A minibinder against a class III-fold aminotransferase

We start with a 70-residue minibinder that lays a strand alongside a strand of its target, with helices packing beside the pair. The target is a 100-residue sequence from an aminotransferase class III-fold pyridoxal phosphate-dependent enzyme of Candidatus Methylacidithermus pantelleriae.

Target: MPEKGRLLLERLVGLASRFSILRAPRGLGLLAGVDVVDNNGRADPQKAIQIAKRLLERGLVLVPSGVKGSSLSFCPPLTIRRKELQWALEELERVLGSMA

Starting design: DPQEEFARQMREKIVELLGPEAAARTLFWPVEFPDPGLSDEEFIDRYLRLMIRVLREKRDRIRARQRARQ

Structure prediction before any mutation:
């Protein structure tokens, strides 16, 4: 439980440091999130939707959240297996790499 | 529960458009719908329609690739 939450947040922090489209990684346990931004650091809900669409094509259903629809929220079930969590984060990384 | 209804409808469409094996491989993250201008149901309906369009496009690409290999 705490280990999965640390994995999730550590991976989101790493992704945000590598991909400027992501900002403000945050988390508490298995509840985590990041913001999707444009090249000027402004909220970009269209890019968030594109990430969600590409993740769906890869078998991961995630809907953008937040007031502007530009946040990615990660609220996996408490029973998620570590391999499923790692797989989901790898798919997110691949999608971000394809959009950079 | 709107999240359970969204997940149920998405699974049904994945089965319909891509088959039961694709649905079994799909991981669902619970969603948060903090849009003060829309009800939870309206927000889900909007995203369900968007995602169904993505699934149809994926189905069509799969069928096209299979025909090209034949």
């Amino acid at each position: 439980m705490p280990e999965k939450g640390r994995l999730l947040l550590e991976r989101l922090v790493g992704l945000a440091s590598r991909f400027s489209i992501l900002r403000a990684p945050r988390g508490l346990g298995l509840l985590a999130g990041v913001d999707v931004v444009d090249n000027n650091g402004r909220a970009d809900p269209q890019k968030a939707i594109q990430i969600a669409k590409r993740l769906l094509e890869r078998g991961l259903v995630l809907v953008p959240s937040g007031v502007k629809g530009s946040s990615l929220s990660f609220c996996p079930p408490l029973t998620i297996r570590r391999k499923e969590l790692q797989w989901a984060l790898e798919e997110l990384e691949r999608v971000l790499g394809s959009m950079a | 529960d709107p999240q359970e209804e969204f997940a149920r409808q998405m699974r049904e469409k994945i089965v319909e458009l891509l088959g039961p094996e694709a649905a079994a491989r799909t991981l669902f993250w619970p969603v948060e719908f903090p849009d003060p201008g829309l009800s939870d149901e309206e927000f889900i309906d909007r995203y369900l329609r968007l995602m169904i369009r993505v699934l149809r496009e994926k189905r069509d690409r799969i069928r096209a690739r299979q025909r090209a290999r034949q």

Binder Leu27 and Trp29 make the backbone hydrogen bonds, to target Gly59 and Val61. The binder's third helix meets the target helix carrying Lys53, Leu56 and Glu57. Every structure and change in binding here is computed, not measured.

Variant 1. We combine p.Phe28Leu, p.Tyr47Val, p.Leu50Ala and p.Leu55Phe, and the calculation strongly disfavors the result. In the starting design, these residues rest on target Val61, Val63 and Pro64, Lys53, and Leu56, respectively. Three shrink and one grows, which may spoil the hydrophobic fit, but the variant has no reliable pose and we cannot single out a cause.

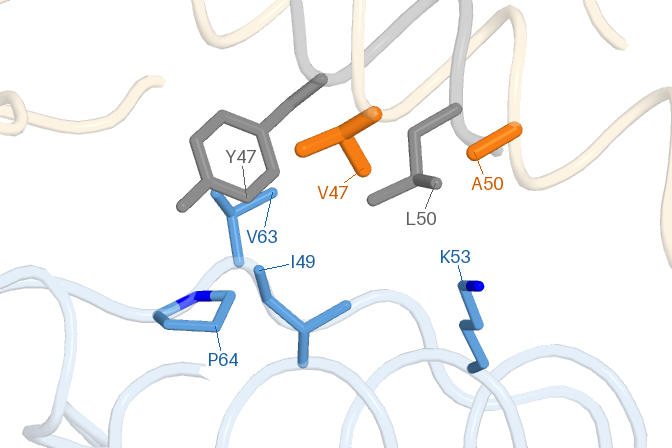
Substitutions p.Tyr47Val and p.Leu50Ala are overlaid on the earlier pose, with old side chains gray, new ones orange, and target Ile49, Lys53, Val63 and Pro64 blue. Throughout, dashed lines are the polar contacts of just the one model drawn; only those that persist from model to model count as bonds in the text.

Variant 2. With p.Val54Glu alone, the design is expected to be a weaker binder. The valine sits against target Lys53, Leu56 and Glu57. We get no trustworthy pose for the glutamate, but a carboxylate beside a leucine and another acid plausibly costs more than the lysine can repay.

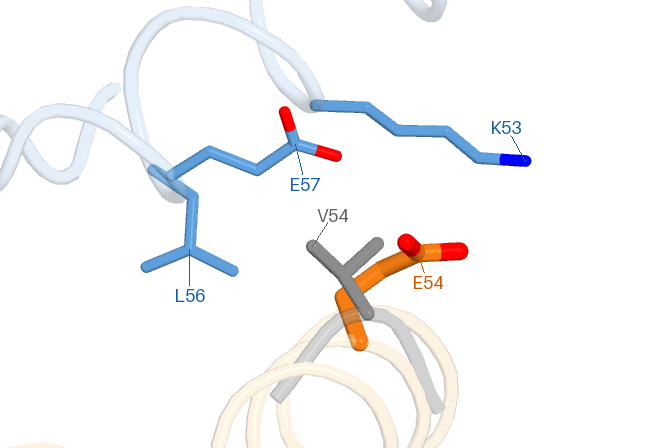
Here p.Val54Glu appears beside target Lys53, Leu56 and Glu57.

Variant 3. The substitution p.Glu32Asp leaves predicted binding about the same. The glutamate only grazes target Leu31, Pro64, Ser65 and Cys75, and the shorter aspartate just brushes Ser65. Binder Arg53 also loses its like-charge encounter with target Lys53, to no evident benefit. We keep the starting design.

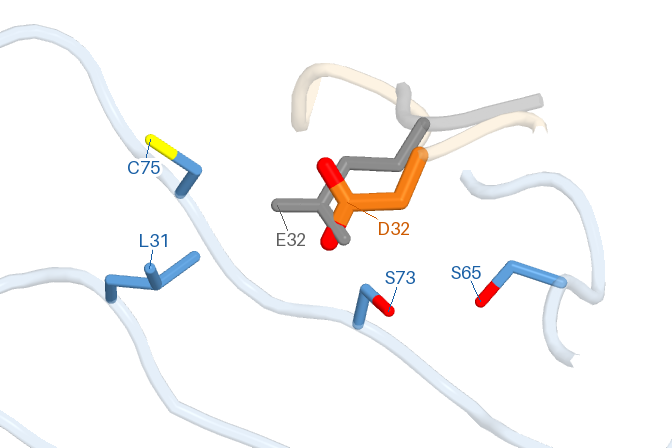
This view shows p.Glu32Asp with target Leu31, Ser65, Ser73 and Cys75.

Variant 4. Together, p.Leu27Tyr, p.Pro30Arg, p.Pro34Gly and p.Val54Ile are disfavored by the calculation. The leucine lies against target Leu60 and Trp87, where a tyrosine may be too bulky. The prolines meet target Cys75, Pro76 and Ser65, and replacing them could loosen the backbone. With the valine changed too and the pose uncertain, these remain guesses.

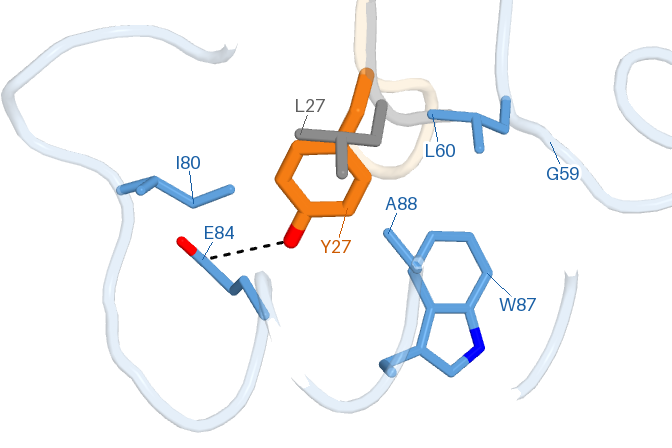
Target Leu60, Glu84 and Trp87 are drawn around p.Leu27Tyr.

Variant 5. Next is p.Arg61Trp, expected to be a much weaker binder. The arginine forms a salt bridge with target Glu57, which a bulky, neutral indole cannot replace. That loss is a likely contributor, although the new complex cannot be modelled with confidence.

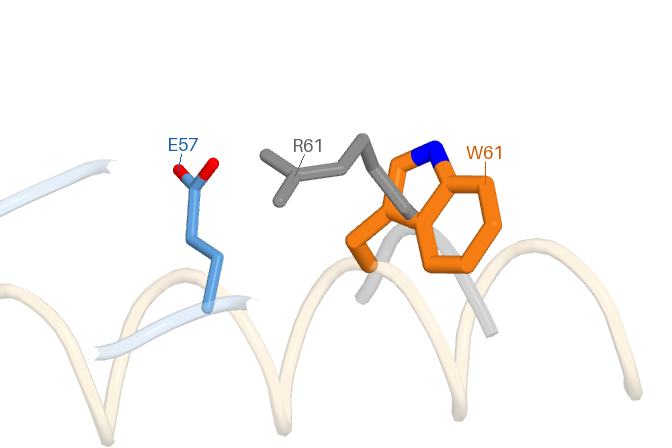
Here p.Arg61Trp is shown with target Glu57.

Variant 6. We try p.Val54Ile by itself, and the calculation disfavors it. Isoleucine stays hydrophobic and adds just one carbon, yet no dependable pose emerges. Since glutamate also fares worse, the site against target Lys53, Leu56 and Glu57 may have little room for anything longer than valine.

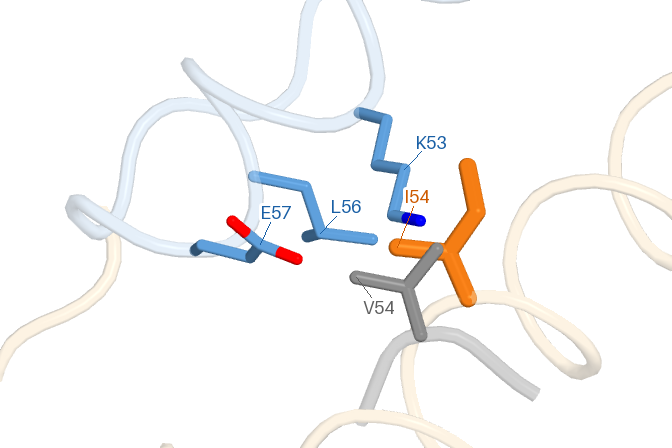
This close-up places p.Val54Ile by target Lys53, Leu56 and Glu57.

Variant 7. Combining p.Leu27Thr, p.Pro30Val, p.Pro34Ala and p.Lys58Asn gives what is expected to be a weaker binder. Threonine offers less nonpolar surface to target Leu60 and Trp87, and both prolines go again. Asparagine may also be too short to copy the lysine's hydrogen bond to the backbone of target Glu57. Without a settled pose, we cannot separate these effects.

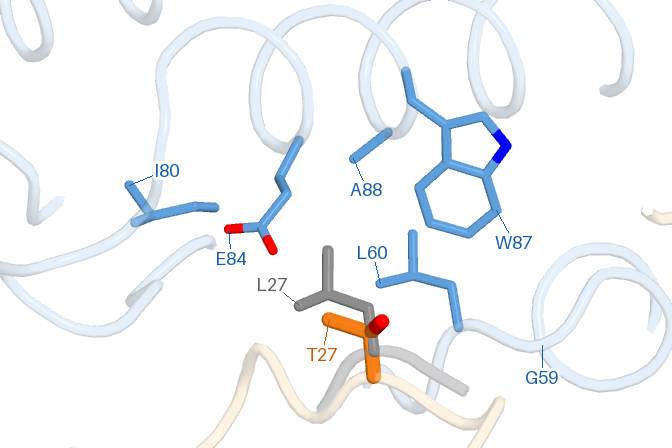
We see p.Leu27Thr near target Leu60, Glu84 and Trp87.

Variant 8. For p.Val31Ala, the calculation has no real preference. The binder's valine packs against target Val63, whereas alanine only skims Val63 and Ser73. In this pose, the extra methyl groups apparently contribute little. The valine stays.

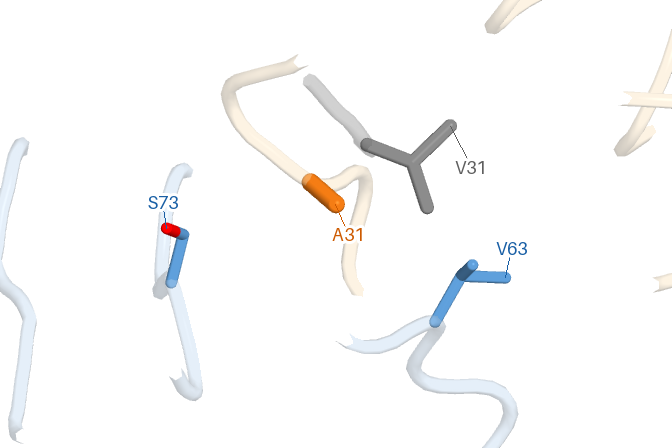
Target Val63 and Ser73 are shown beside p.Val31Ala.

Variant 9. The set p.Leu27Glu, p.Glu32Lys, p.Pro34Lys and p.Phe43Tyr is disfavored by the calculation. Binder Glu32 and Phe43 have only glancing contacts, and Pro34 touches target Ser65. One suspect is the new acid at position 27, where leucine meets the nonpolar target residues Leu60 and Trp87, though no reliable pose supports that reading.

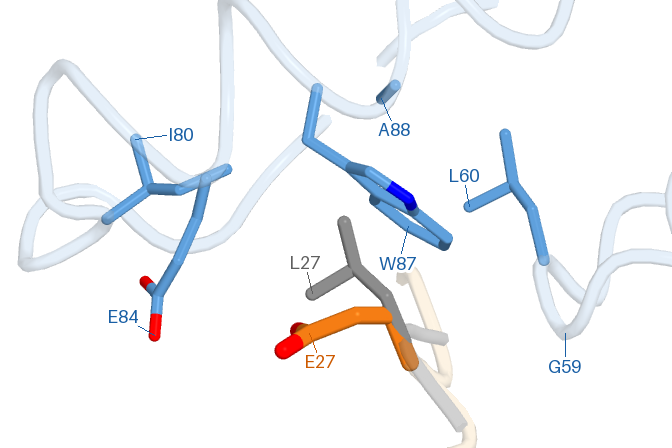
Here p.Leu27Glu is drawn with target Leu60, Glu84 and Trp87.

Variant 10. With p.Arg61His, we again expect a weaker binder, though the drop is smaller than with tryptophan. Histidine is shorter than arginine and mostly uncharged, so it is a poor salt-bridge partner for target Glu57. The pose is unresolved, but both replacements suggest that the starting design benefits from this charge pair.

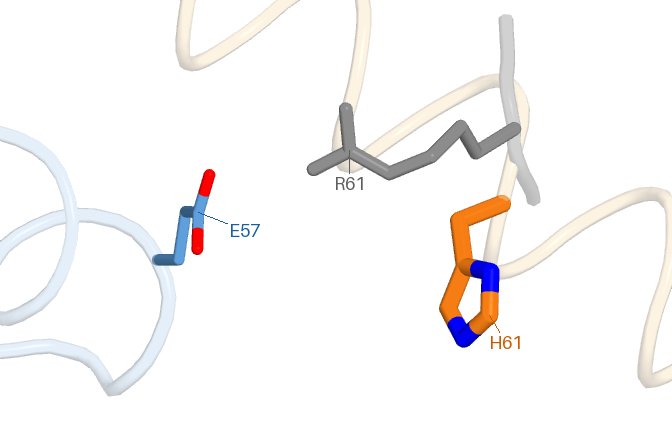
This view shows p.Arg61His and target Glu57.

Variant 11. Now p.Phe6Tyr, p.Phe28Gln, p.Val31Ser and p.Leu55Asp come together, and the calculation disfavors them heavily. The original side chains cover target Val61, Val63 and Leu56, and every replacement is more polar. No convincing pose results, probably because burying polar groups against this greasy surface costs them their water without supplying partners.

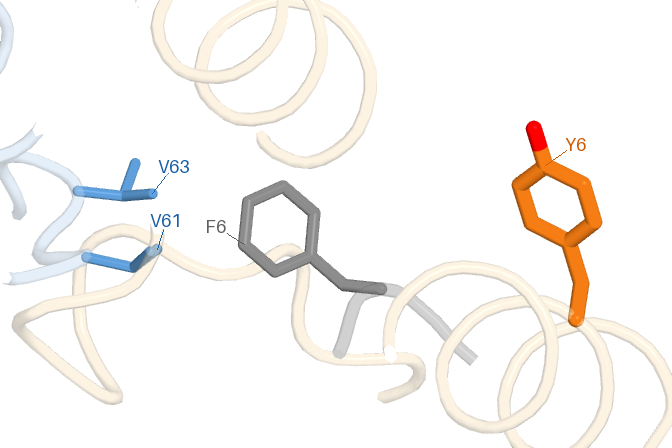
Overlaid on the earlier pose, p.Phe6Tyr is shown with target Val61 and Val63.

Variant 12. A single substitution, p.Lys58Ala, is expected to make a far weaker binder. The lysine lies along target Glu57 and hydrogen-bonds to its backbone, while alanine has neither the reach nor a side-chain donor. We have no firm pose, but we can infer that a long, positively charged side chain matters here.

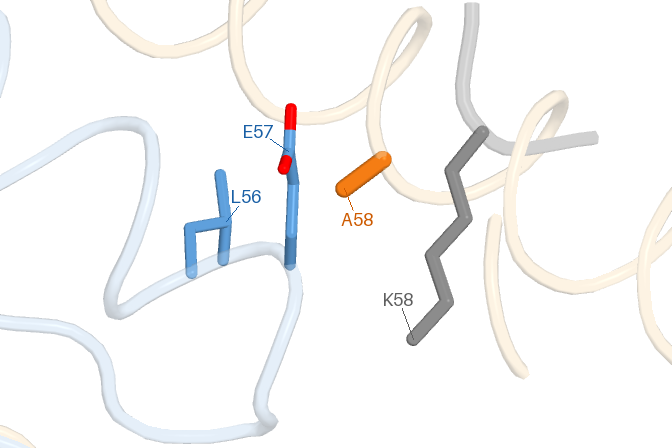
Here p.Lys58Ala appears near target Leu56 and Glu57.

Variant 13. The substitution p.Trp29Ile is favored by the calculation. Tryptophan touches target Leu60, Phe74, Pro76, Leu85 and Ala88. Isoleucine gives up the last two, picks up Leu62 and keeps the backbone hydrogen bond to Val61, while binder Glu32 settles against target Leu31. A compact, beta-branched residue suits a strand and may seat it better than the large indole does. This becomes the best design so far, and we build on it.

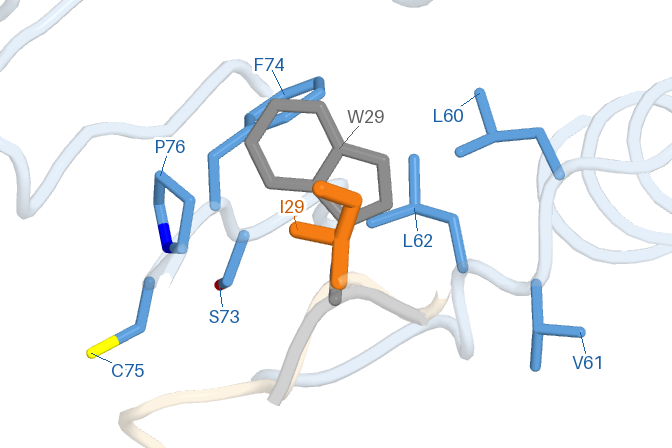
This close-up shows p.Trp29Ile among target Leu60, Val61, Leu62, Phe74 and Pro76.

Variant 14. We add p.Met10Ser, p.Phe33Leu, p.Pro36Leu and p.Tyr47Phe, and the result is expected to be a much weaker binder than the best design so far. The old residues contact target Leu56, Leu31, Val67, and Val63 with Pro64, respectively. Serine gives up methionine's nonpolar reach, and phenylalanine lacks tyrosine's hydroxyl. Either could matter, but the pose is too uncertain to tell.

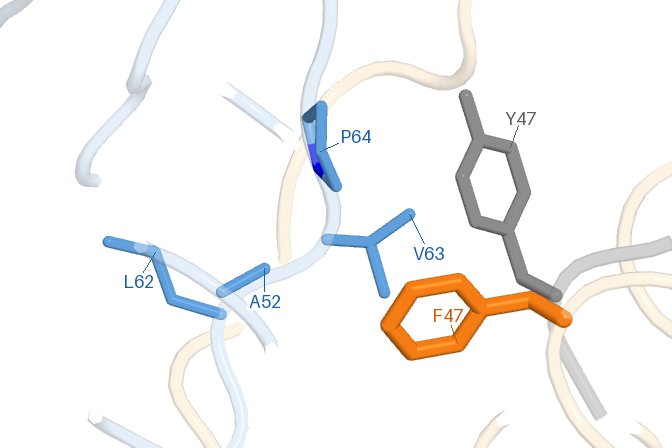
Target Ala52, Leu62, Val63 and Pro64 are drawn around p.Tyr47Phe.

Variant 15. Taken together, p.Leu27Val, p.Glu32Gln, p.Phe33Tyr and p.Leu55Ser are strongly disfavored by the calculation. Binder Leu27 now rests on target Leu60, Glu84 and Trp87, and binder Leu55 on target Leu56, so shortening both may leave gaps. The other two substitutions alter residues touching target Leu31. With no credible pose, none can be blamed individually.

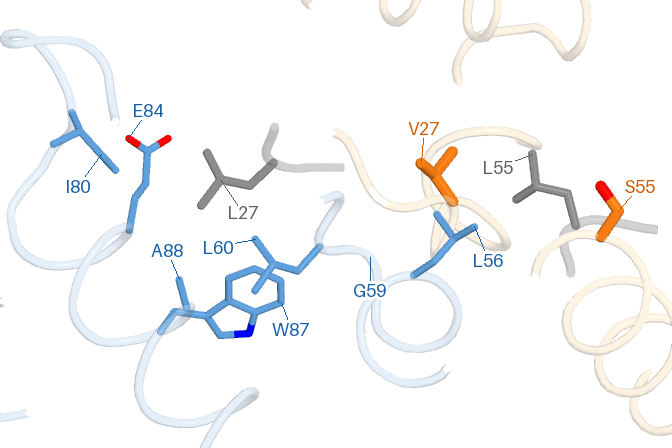
Overlaid on the earlier pose, p.Leu27Val and p.Leu55Ser appear with target Leu56, Leu60, Glu84 and Trp87.

Variant 16. With p.Thr26Phe, p.Pro30Arg, p.Phe33Ile and p.Lys58Arg, the design is expected to be a much stronger binder, and its pose shifts. Threonine only brushes target Gly59 and Val61, whereas phenylalanine packs against both and against Leu56. Binder Arg30 keeps the backbone hydrogen bond to target Cys75 and now leans on Val63. Binder Ile33 meets target Pro64, where the phenylalanine met Leu31, and binder Arg58 preserves the hydrogen bond to the backbone of target Glu57.

Elsewhere, binder Gln3 gains a hydrogen bond to the backbone of target Ser65, binder Phe6 trades target Val61 for Pro64, and binder Ile29 leaves target Leu62 and Phe74. Better cover of the hydrophobic surface may explain the gain, but the credit belongs to the group: p.Pro30Arg is also part of the disfavored variant 4. We carry all four forward in the best design so far.

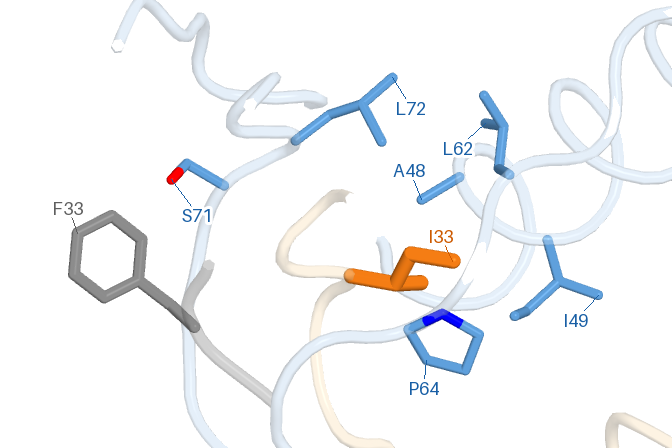
With the old binder overlaid on the new pose, p.Phe33Ile is shown near target Ala48, Ile49, Leu62 and Pro64.

Variant 17. The calculation strongly disfavors the combination of p.Phe26Met, p.Phe43Met, p.Val54Ser and p.Arg58Ile. One ring is removed from target Leu56, Gly59 and Val61, and another from Ile49, Pro64 and Val67. Serine makes the valine site polar, and isoleucine's side chain cannot hydrogen-bond to target Glu57. Each change could hurt, and no dependable pose distinguishes them.

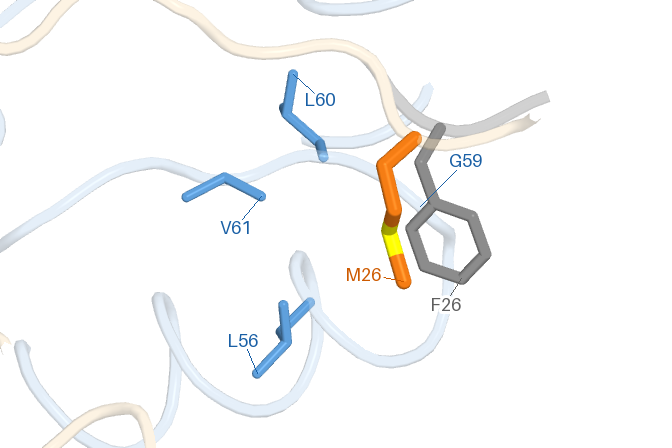
Here p.Phe26Met is shown with target Leu56, Gly59, Leu60 and Val61.

The best design overall is therefore variant 16, carrying p.Thr26Phe, p.Trp29Ile, p.Pro30Arg, p.Phe33Ile and p.Lys58Arg. It is expected to be a far stronger binder than the start, and its interface is modelled with confidence.

Final design: DPQEEFARQMREKIVELLGPEAAARFLFIRVEIPDPGLSDEEFIDRYLRLMIRVLRERRDRIRARQRARQ

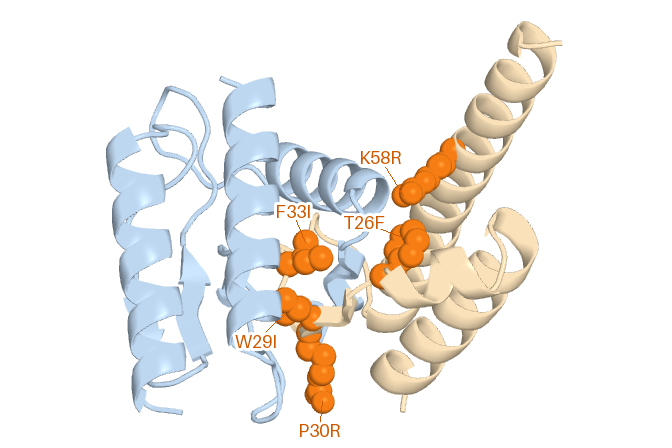
The final complex shows the target in pale blue and the binder in pale orange, with side chains that differ from the start as orange spheres.

So what does this target want? The predictions favor a binder strand, around positions 27 to 32, that makes backbone hydrogen bonds to target Gly59, Val61, Val63, Ser65, Ser73 and Cys75. Along it, they prefer isoleucine to tryptophan at binder position 29. The favored design also has Leu27 against target Leu60 and Trp87, and covers target Leu56, Val61, Val63 and Pro64 with binder Phe6, Met10, Phe26, Phe28, Ile33, Phe43, Tyr47 and Leu55, though those choices are tested only in groups. Binder Val31, tolerant of alanine early on, is much more engaged in the final pose.

On the binder's third helix, the predictions favor a small, nonpolar valine at 54 and a long, basic residue at 58 that reaches the backbone of target Glu57. They favor Arg61 in the starting pose, although its salt bridge is absent from the final interface. They argue against lengthening position 54, cutting back position 58 and, less directly, placing polar or charged side chains on the target's hydrophobic patch.